The target is the TetR C-terminal (Proteobacteria type) domain-containing transcriptional regulator from Acinetobacter.

Target sequence: MCQRALSIIYLPEAMKLDRVLFELAAEQSPLTQQFFDASHSRMGNVWCGFFEQAITLNFIQADDPLKQTELIVALMLGTRHHKVLLGLDSVPTTVEIEQMIEQAIELFLLKYQPKF

Starting nanobody, numbered sequentially: QVQLQESGGGVVGPGGSLRLACAFSGRLPSFDAIAWFRQTPGEERDFVAAILLKLGITSYGDFVEGRFTITRDNAKNTVNLQMNFLKPEDTADYYCAAINLFRPGIEDYYWGQGTQVTVSS

Structure prediction before any mutation:
């Protein structure tokens, strides 16, 4: 699931939509908020099952799902996503995506691992 | 498709030890974790322990209180549960499961057949 979600973010059509969102923001368009909310709602649904299972298996402490979603997304995307959108880096390979996901999960669990 | 088979259950006195094994075959690339659960008749399955397959990070249910240790043996394709200082309340059927963390609900786990642990008083 994580690899598929990150692969979707780097699809050409998804990146075009992200670039359109930045243009709308630069024009101060009222549509900017609508597109942002729609994108984050979909992302939240993807991560809802992850957080529920990870809490059930005692891998993470419960917290605000929005904060947890924002952290894991930031860790997965890093600076690479911004550089690709600017045309300054290439789309990550499948192997790179796997490595990025592994690091993101490891770092997320360092923050949210239950203390015993 | 993944196949799971538990072994190592049996009868032991209070304070004794048992080592459960969950042998898995097939491919696990779509699974994030292997976990142990236990169940007494008429009750829901209780979480015992889990291990993340790629990172090796482990977790335990609160009732374990440091008495159990989950490990993975990559050479044998097993996930083992060392259970020490067993108490009569540890009597249950023990199940292993393969888990995809992005699928909701316990119903989507891939379950083994179970192995009985009895701690006689």
């Amino acid at each position: 699931m994580c690899q598929r979600a990150l692969s979707i973010i780097y699809l050409p059509e998804a990146m075009k939509l992200d670039r359109v969102l930045f243009e709308l923001a630069a024009e101060q368009s009222p549509l900017t908020q609508q597109f942002f909310d729609a994108s984050h709602s979909r992302m939240g649904n993807v991560w809802c099952g992850f957080f529920e299972q990870a809490i059930t298996l005692n891998f993470i402490q419960a917290d605000d799902p929005l904060k947890q979603t924002e952290l894991i997304v930031a860790l997965m995307l890093g600076t690479r996503h911004h550089k690709v959108l600017l045309g300054l880096d290439s789309v990550p390979t499948t192997v790179e995506i796997e490595q990025m996901i592994e690091q993101a999960i490891e770092l997320f669990l360092l923050k949210y691992q239950p203390k015993f | 498709q993944v196949q799971l088979q538990e072994s190592g259950g049996g009868v032991v006195g209070p304070g004794g030890s048992l080592r459960l094994a969950c042998a898995f075959s097939g491919r696990l690339p779509s699974f994030d974790a292997i976990a142990w659960f236990r169940q007494t008749p008429g009750e829901e399955r209780d979480f015992v322990a889990a291990i993340l397959l790629k990172l090796g990070i482990t977790s335990y249910g609160d009732f374990v209180e440091g008495r159990f240790t989950i490990t993975r043996d990559n050479a044998k394709n097993t996930v083992n549960l060392q259970m020490n200082f067993l108490k009569p309340e540890d009597t249950a059927d023990y199940y292993c499961a393969a888990i995809n963390l992005f699928r909701p609900g316990i119903e989507d786990y891939y379950w083994g057949q179970g192995t009985q642990v009895t701690v006689s008083s």

Nothing was measured in the lab: every structure was predicted, and every effect was judged by computation.

## Mutant 1: L52F + G105A

Binder L52, in CDR2, packed against target F59, while G105 in CDR3 only grazed target Q53. Predicted binding was greatly reduced relative to the starting design, the first incumbent. No reliable complex emerged; a ring at position 52 may have crowded F59, but the two mutations were not separated.

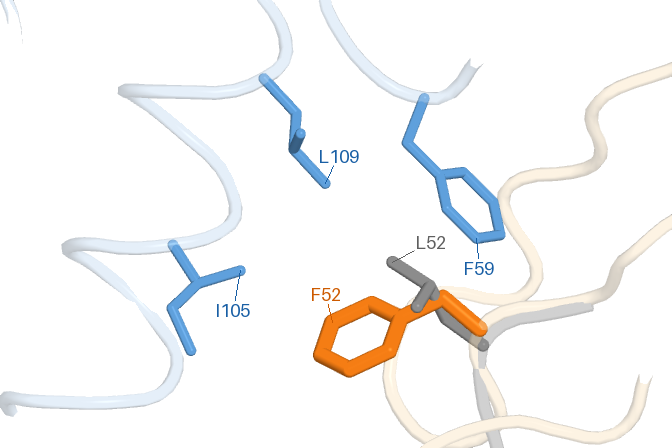
L52F overlaid on the incumbent's pose near target F59, I105 and L109, with the old side chain gray, the new one orange and the target's residues blue. Dashes in these pictures mark polar contacts in a single prediction; the discussion ignores those that don't recur across predictions.

## Mutant 2: A50Y + I57N + I99L

Binder A50 and I57 in CDR2 both touched target F59, and I99 in CDR3 touched target L57. The calculation strongly disfavored this mutant and left its position uncertain. Adding bulk at 50 or polarity at 57 could have spoiled the nonpolar surface around F59.

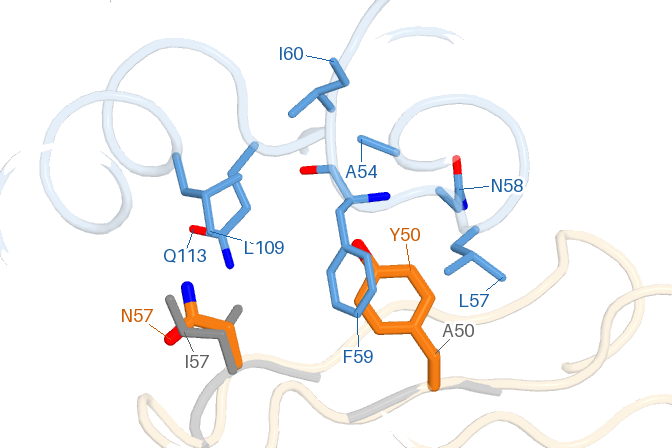
A50Y and I57N overlaid on the incumbent's pose, near target L57, N58 and F59.

## Mutant 3: F102V

The ring of F102 in CDR3 lay against target M1, C2, W47 and F50. Valine was expected to reduce affinity. Its contacts could not be assigned, but a short branched side chain probably cannot span this largely hydrophobic patch.

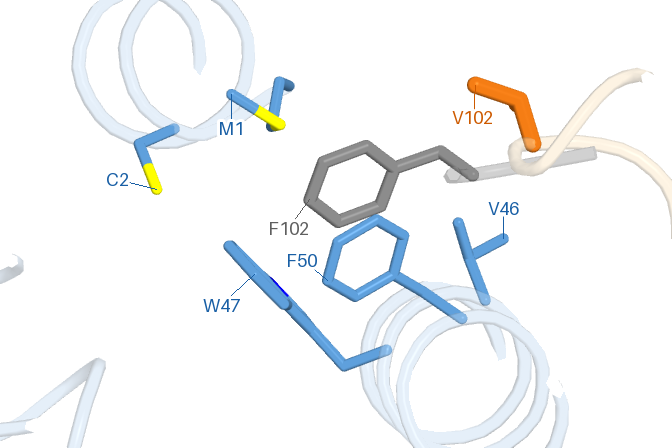
F102V beside target M1, C2, W47 and F50.

## Mutant 4: L101F

The neighboring binder residue, L101, rested on target F50 and Q53. With phenylalanine there, the nanobody was less likely to bind, by the model. No dependable pose resulted. Since both residues are hydrophobic, the difficulty was presumably one of size or shape.

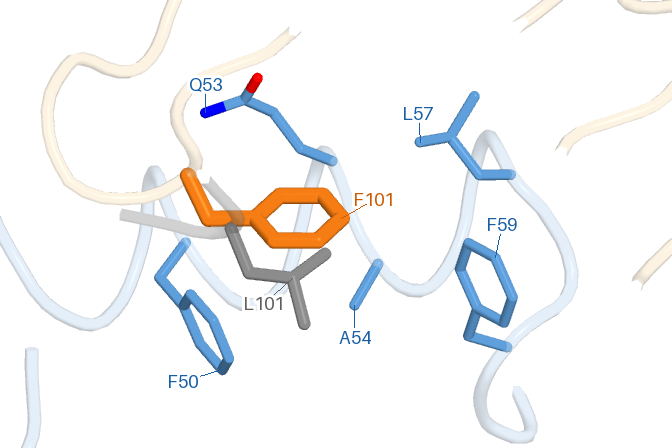
L101F beside target F50, Q53 and A54.

## Mutant 5: I99F + L101S + Y109S

In CDR3, I99 contacted target L57, L101 contacted target F50 and Q53, and Y109 both packed against and hydrogen-bonded to that glutamine. Predicted binding was reduced, and the complex was poorly defined. The serines would offer less packing surface, although the larger residue at 99 may also have mattered.

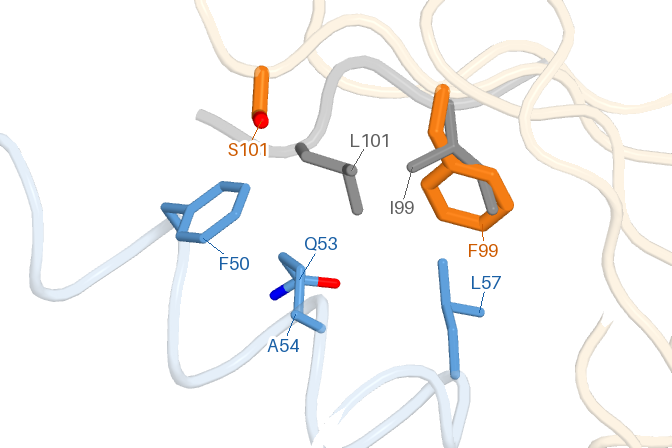
L101S and I99F overlaid on the incumbent's pose, near target F50, Q53 and L57.

## Mutant 6: F102W

Tryptophan replaced binder F102 on the patch formed by target M1, C2, W47 and F50. Predicted binding was essentially unchanged, and the incumbent stayed. W102 touched target M1, V46, W47 and F50, while binder K54 lost its packing and salt bridge with target E102. Set beside the valine result, this suggests that the patch suits a large aromatic side chain.

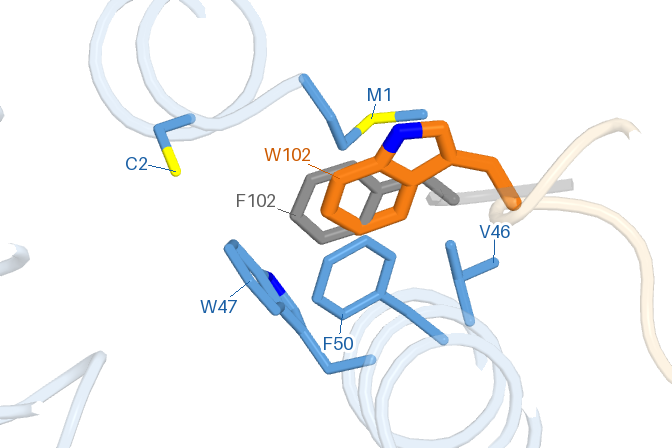
F102W beside target M1, V46, W47 and F50.

## Mutant 7: S59A + I99P

S59 in CDR2 hydrogen-bonded to the backbone of target L57 and lay against target N58 and F59; binder I99 also touched L57. The pair was disfavored by the calculation, which gave no trustworthy structure. Alanine lacks the hydroxyl for that bond, and proline could have distorted the base of CDR3, so either might have been responsible.

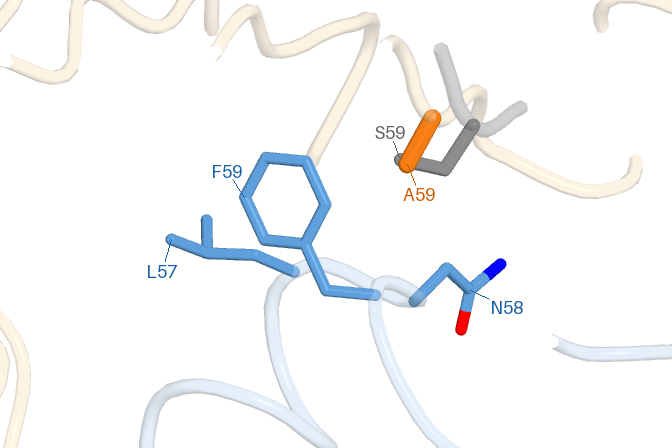
S59A beside target L57, N58 and F59.

## Mutant 8: K54Y

K54 in CDR2 packed against target E102 and formed a salt bridge with it. Tyrosine reduced predicted binding. The mutant could not be placed reliably, but loss of the positive charge facing the glutamate is a plausible cause.

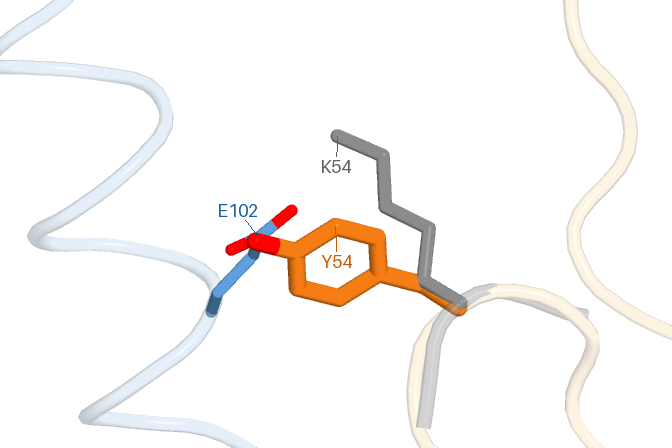
K54Y overlaid on the incumbent's pose, near target E102.

## Mutant 9: S59L

This mutation removed only binder S59, with its hydrogen bond to the target L57 backbone and its contacts with N58 and F59. It was expected to reduce affinity sharply, and no clear binding mode remained. Leucine's side chain cannot form the bond and is probably too large to sit so near the target's main chain.

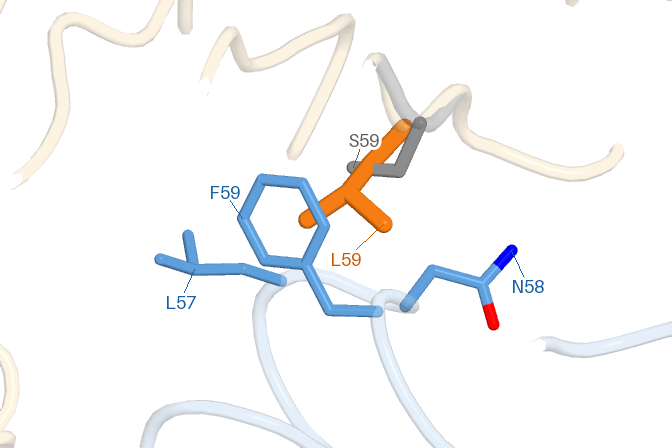
S59L overlaid on the incumbent's pose, near target L57, N58 and F59.

## Mutant 10: S59L + L101H + F102W

Binder S59 met target L57 through F59, L101 met target F50 and Q53, and F102 covered the patch around target W47. The mutant was far less likely to bind, by the model, and its contacts were unresolved. S59L alone had done comparable harm and could account for this, leaving the histidine's effect unknown.

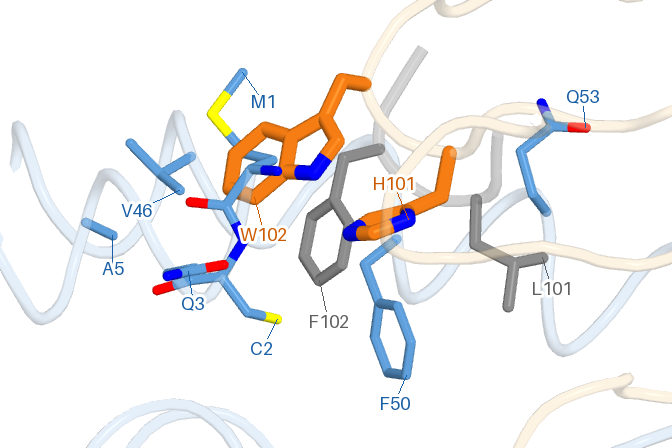
F102W and L101H overlaid on the incumbent's pose, near target M1, V46, F50 and Q53.

## Mutant 11: K54N

Asparagine replaced binder K54, the salt-bridge partner of target E102. The calculation disfavored it without settling on a pose. A small polar residue had now fared like a large aromatic one, pointing to lysine's charge and flexible reach as the useful features.

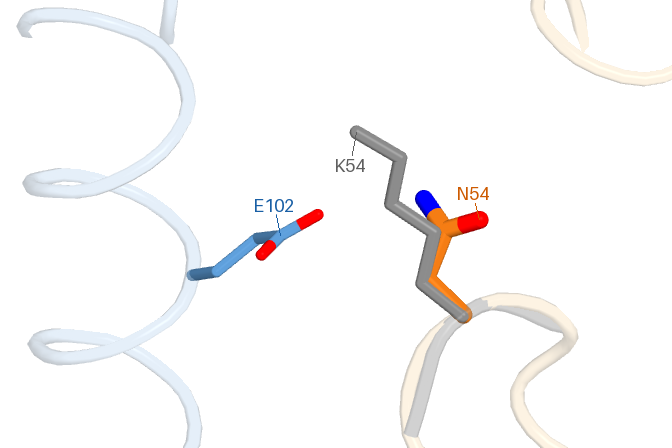
K54N overlaid on the incumbent's pose, near target E102.

## Mutant 12: L52P

Binder L52, which leaned on target F59, became proline. Predicted binding fell, and the new contacts were uncertain. Proline has less reach and no backbone NH, so it may have both loosened the packing and disturbed CDR2.

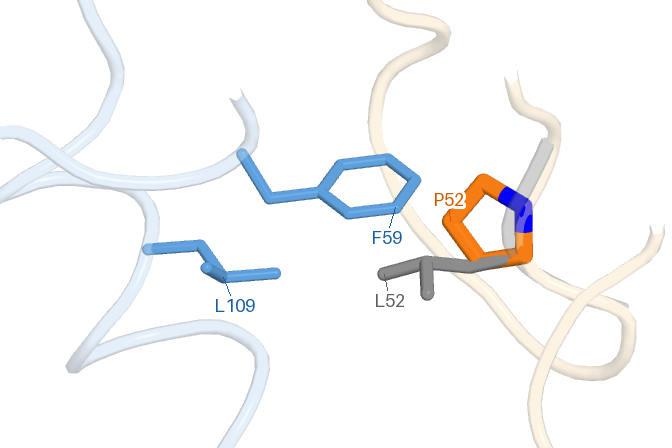
L52P overlaid on the incumbent's pose, near target F59 and L109.

## Mutant 13: R103E + Y109R

In CDR3, R103 made only glancing contact with target Q53, whereas Y109 packed against it and formed a hydrogen bond. Together the mutations were expected to enhance affinity, and this mutant became the incumbent.

E103 formed a salt bridge with target R4, touched target M1 and hydrogen-bonded to its backbone. R109 kept a hydrogen bond to Q53. The backbone of binder N100 also bonded to Q53, and binder L101 reached target A54 and F59. Packing was lost between binder F37, K54 and F102 and target L57, E102 and W47, respectively. Reversing a charge near the target's positive amino-terminal segment may have helped, but neither mutation was tested alone.

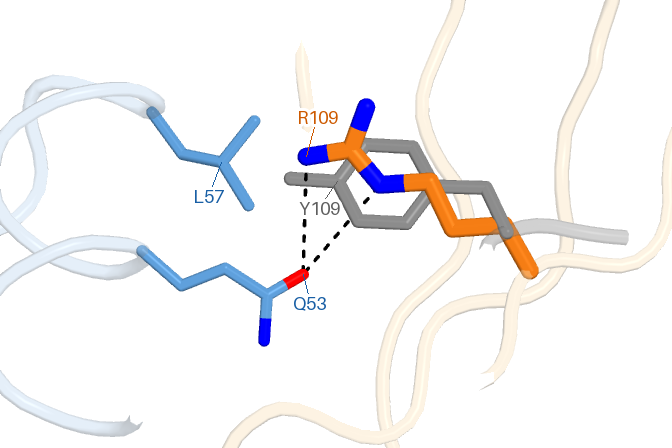
Y109R beside target Q53 and L57.

## Mutant 14: L52I

Binder L52, still against target F59, was exchanged for its isomer. Predicted binding improved, and the mutation was carried forward. I52 kept the F59 contact; binder I57 gained packing with target E106, and binder P104 with target M1, while R109 lost its bond to target Q53. Considering phenylalanine and proline too, the site seems to suit a medium aliphatic residue, with branching nearer the backbone perhaps giving a closer fit.

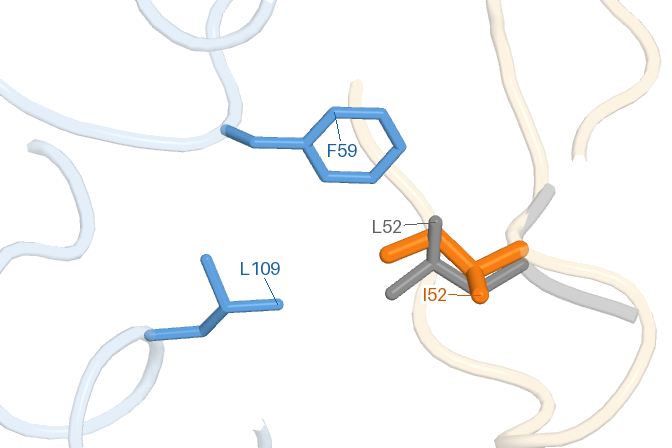
L52I beside target F59 and L109.

## Mutant 15: F31M

F31 in CDR1 had no consistent contact with the target. Methionine was neither favored nor disfavored by the calculation, so phenylalanine was retained. M31 made no lasting contact either, which probably explains the indifference.

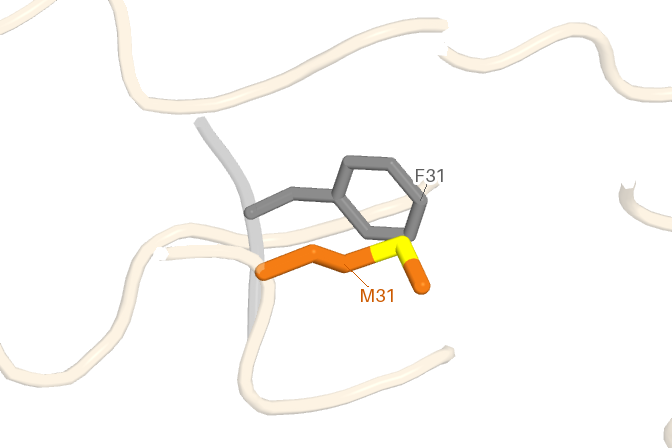
F31M, with no target residue close enough to be drawn.

## Mutant 16: I57F + N100D + I106P

Binder I57 lay against target F59, E106 and L109. In CDR3, N100 bonded through its backbone to target Q53, and I106 had no regular target partner. By the model, this mutant was more likely to bind, and it became the incumbent.

F57 kept the isoleucine's contacts and extended to target L110. D100 preserved the backbone bond, P106 stayed off the interface, and binder L55 lost a contact with target E102. Fuller coverage of the target's helical leucines by the ring is a reasonable explanation, though the other mutations could have helped by shaping CDR3.

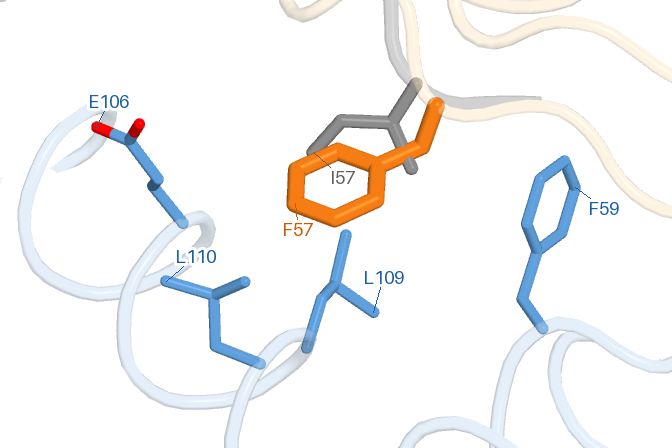
I57F beside target F59, E106, L109 and L110.

## Mutant 17: T58M + S59L + D100Y

Binder T58 brushed target F59, S59 held its hydrogen bond to the target L57 backbone, and the backbone of D100 bonded to target Q53. Predicted binding dropped steeply, with no credible pose, and the incumbent stood. Every mutant carrying S59L had fared this way, making it the likeliest cause without clearing the other two.

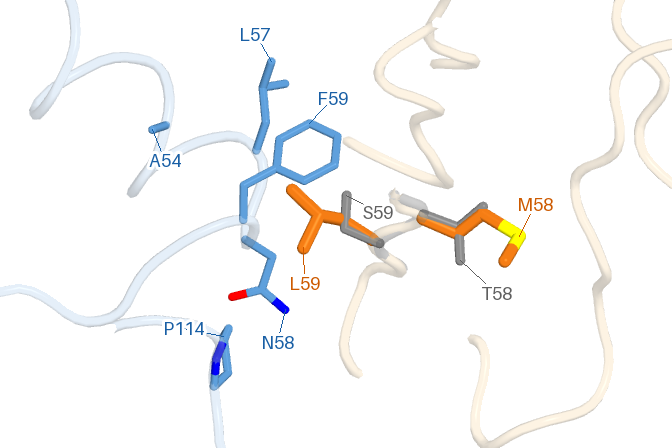
S59L and T58M overlaid on the incumbent's pose, near target L57, N58 and F59.

## Mutant 18: S30G

S30 in CDR1 made no persistent contact with the target. Glycine was favored by the calculation and entered the incumbent. G30 did not engage the target itself, but binder F31 now packed against target F50 and I105, and binder A33 against target F59. Glycine allows backbone angles that serine resists, and may have let the loop turn toward these hydrophobic residues.

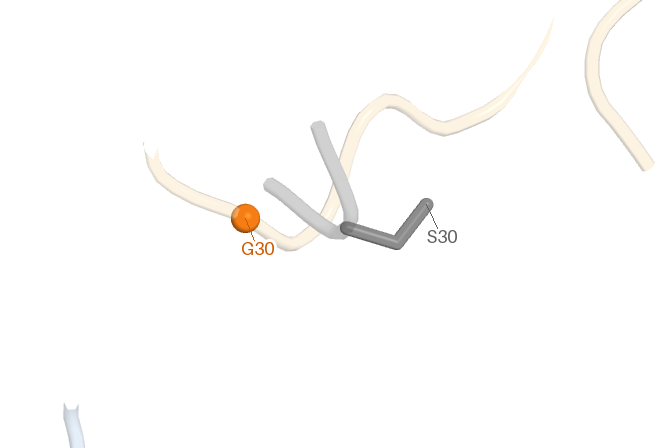
S30G, with no target residue near enough to be shown.

## Mutant 19: P29S

The adjacent binder residue, P29, likewise lacked a stable target contact. Serine was expected to reduce affinity greatly and was not kept. S29 gained no partner, and the contacts recently made by binder F31 and A33 disappeared. Proline's rigid ring probably helped hold CDR1 in the shape that presented them.

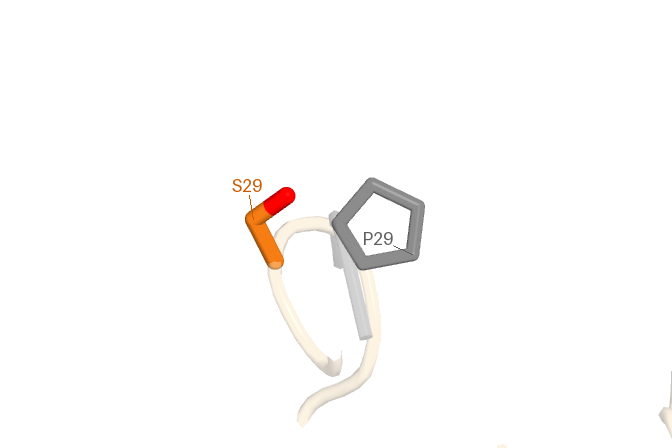
P29S, with no target residue near enough to be shown.

## What the target wants from a binder

The best design was mutant 18, carrying S30G + L52I + I57F + N100D + R103E + I106P + Y109R. Its predicted binding was far better than that of the starting nanobody, and its interface was modelled with confidence.

Final sequence: QVQLQESGGGVVGPGGSLRLACAFSGRLPGFDAIAWFRQTPGEERDFVAAIILKLGFTSYGDFVEGRFTITRDNAKNTVNLQMNFLKPEDTADYYCAAIDLFEPGPEDRYWGQGTQVTVSS

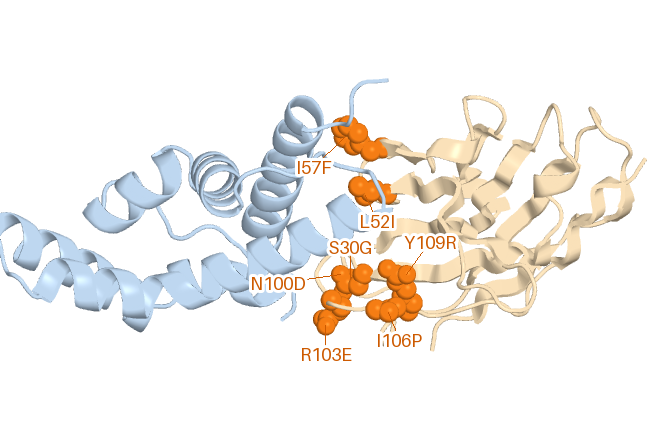
The final complex, with the target pale blue, the binder pale orange and the side chains that differ from the start as orange spheres.

The predictions favor a binder that surrounds target F59 with closely fitted nonpolar side chains: alanines at 33 and 50, isoleucine at 52, and a hydrophobic residue at 57, where phenylalanine also reached target L109 and L110. The patch around target F50 calls for leucine at 101 and a large aromatic at 102, joined by binder F31 when P29 and G30 precede it. Binder F47 and I99 covered target L57, and binder L55 lay on target I105 and E106.

Among polar contacts, the calculation favors serine at binder 59 for the target L57 backbone and lysine at 54 for target E102. Binder E103 ended with a backbone bond to target Q53 in place of its earlier salt bridge, so the value of its charge is less certain.

The changes to avoid, by the model, are leucine at 59, a neutral residue at 54, a small side chain at 102, phenylalanine at 101 and proline at 52. Proline at 29 is best kept, even though it made no steady contact with the target.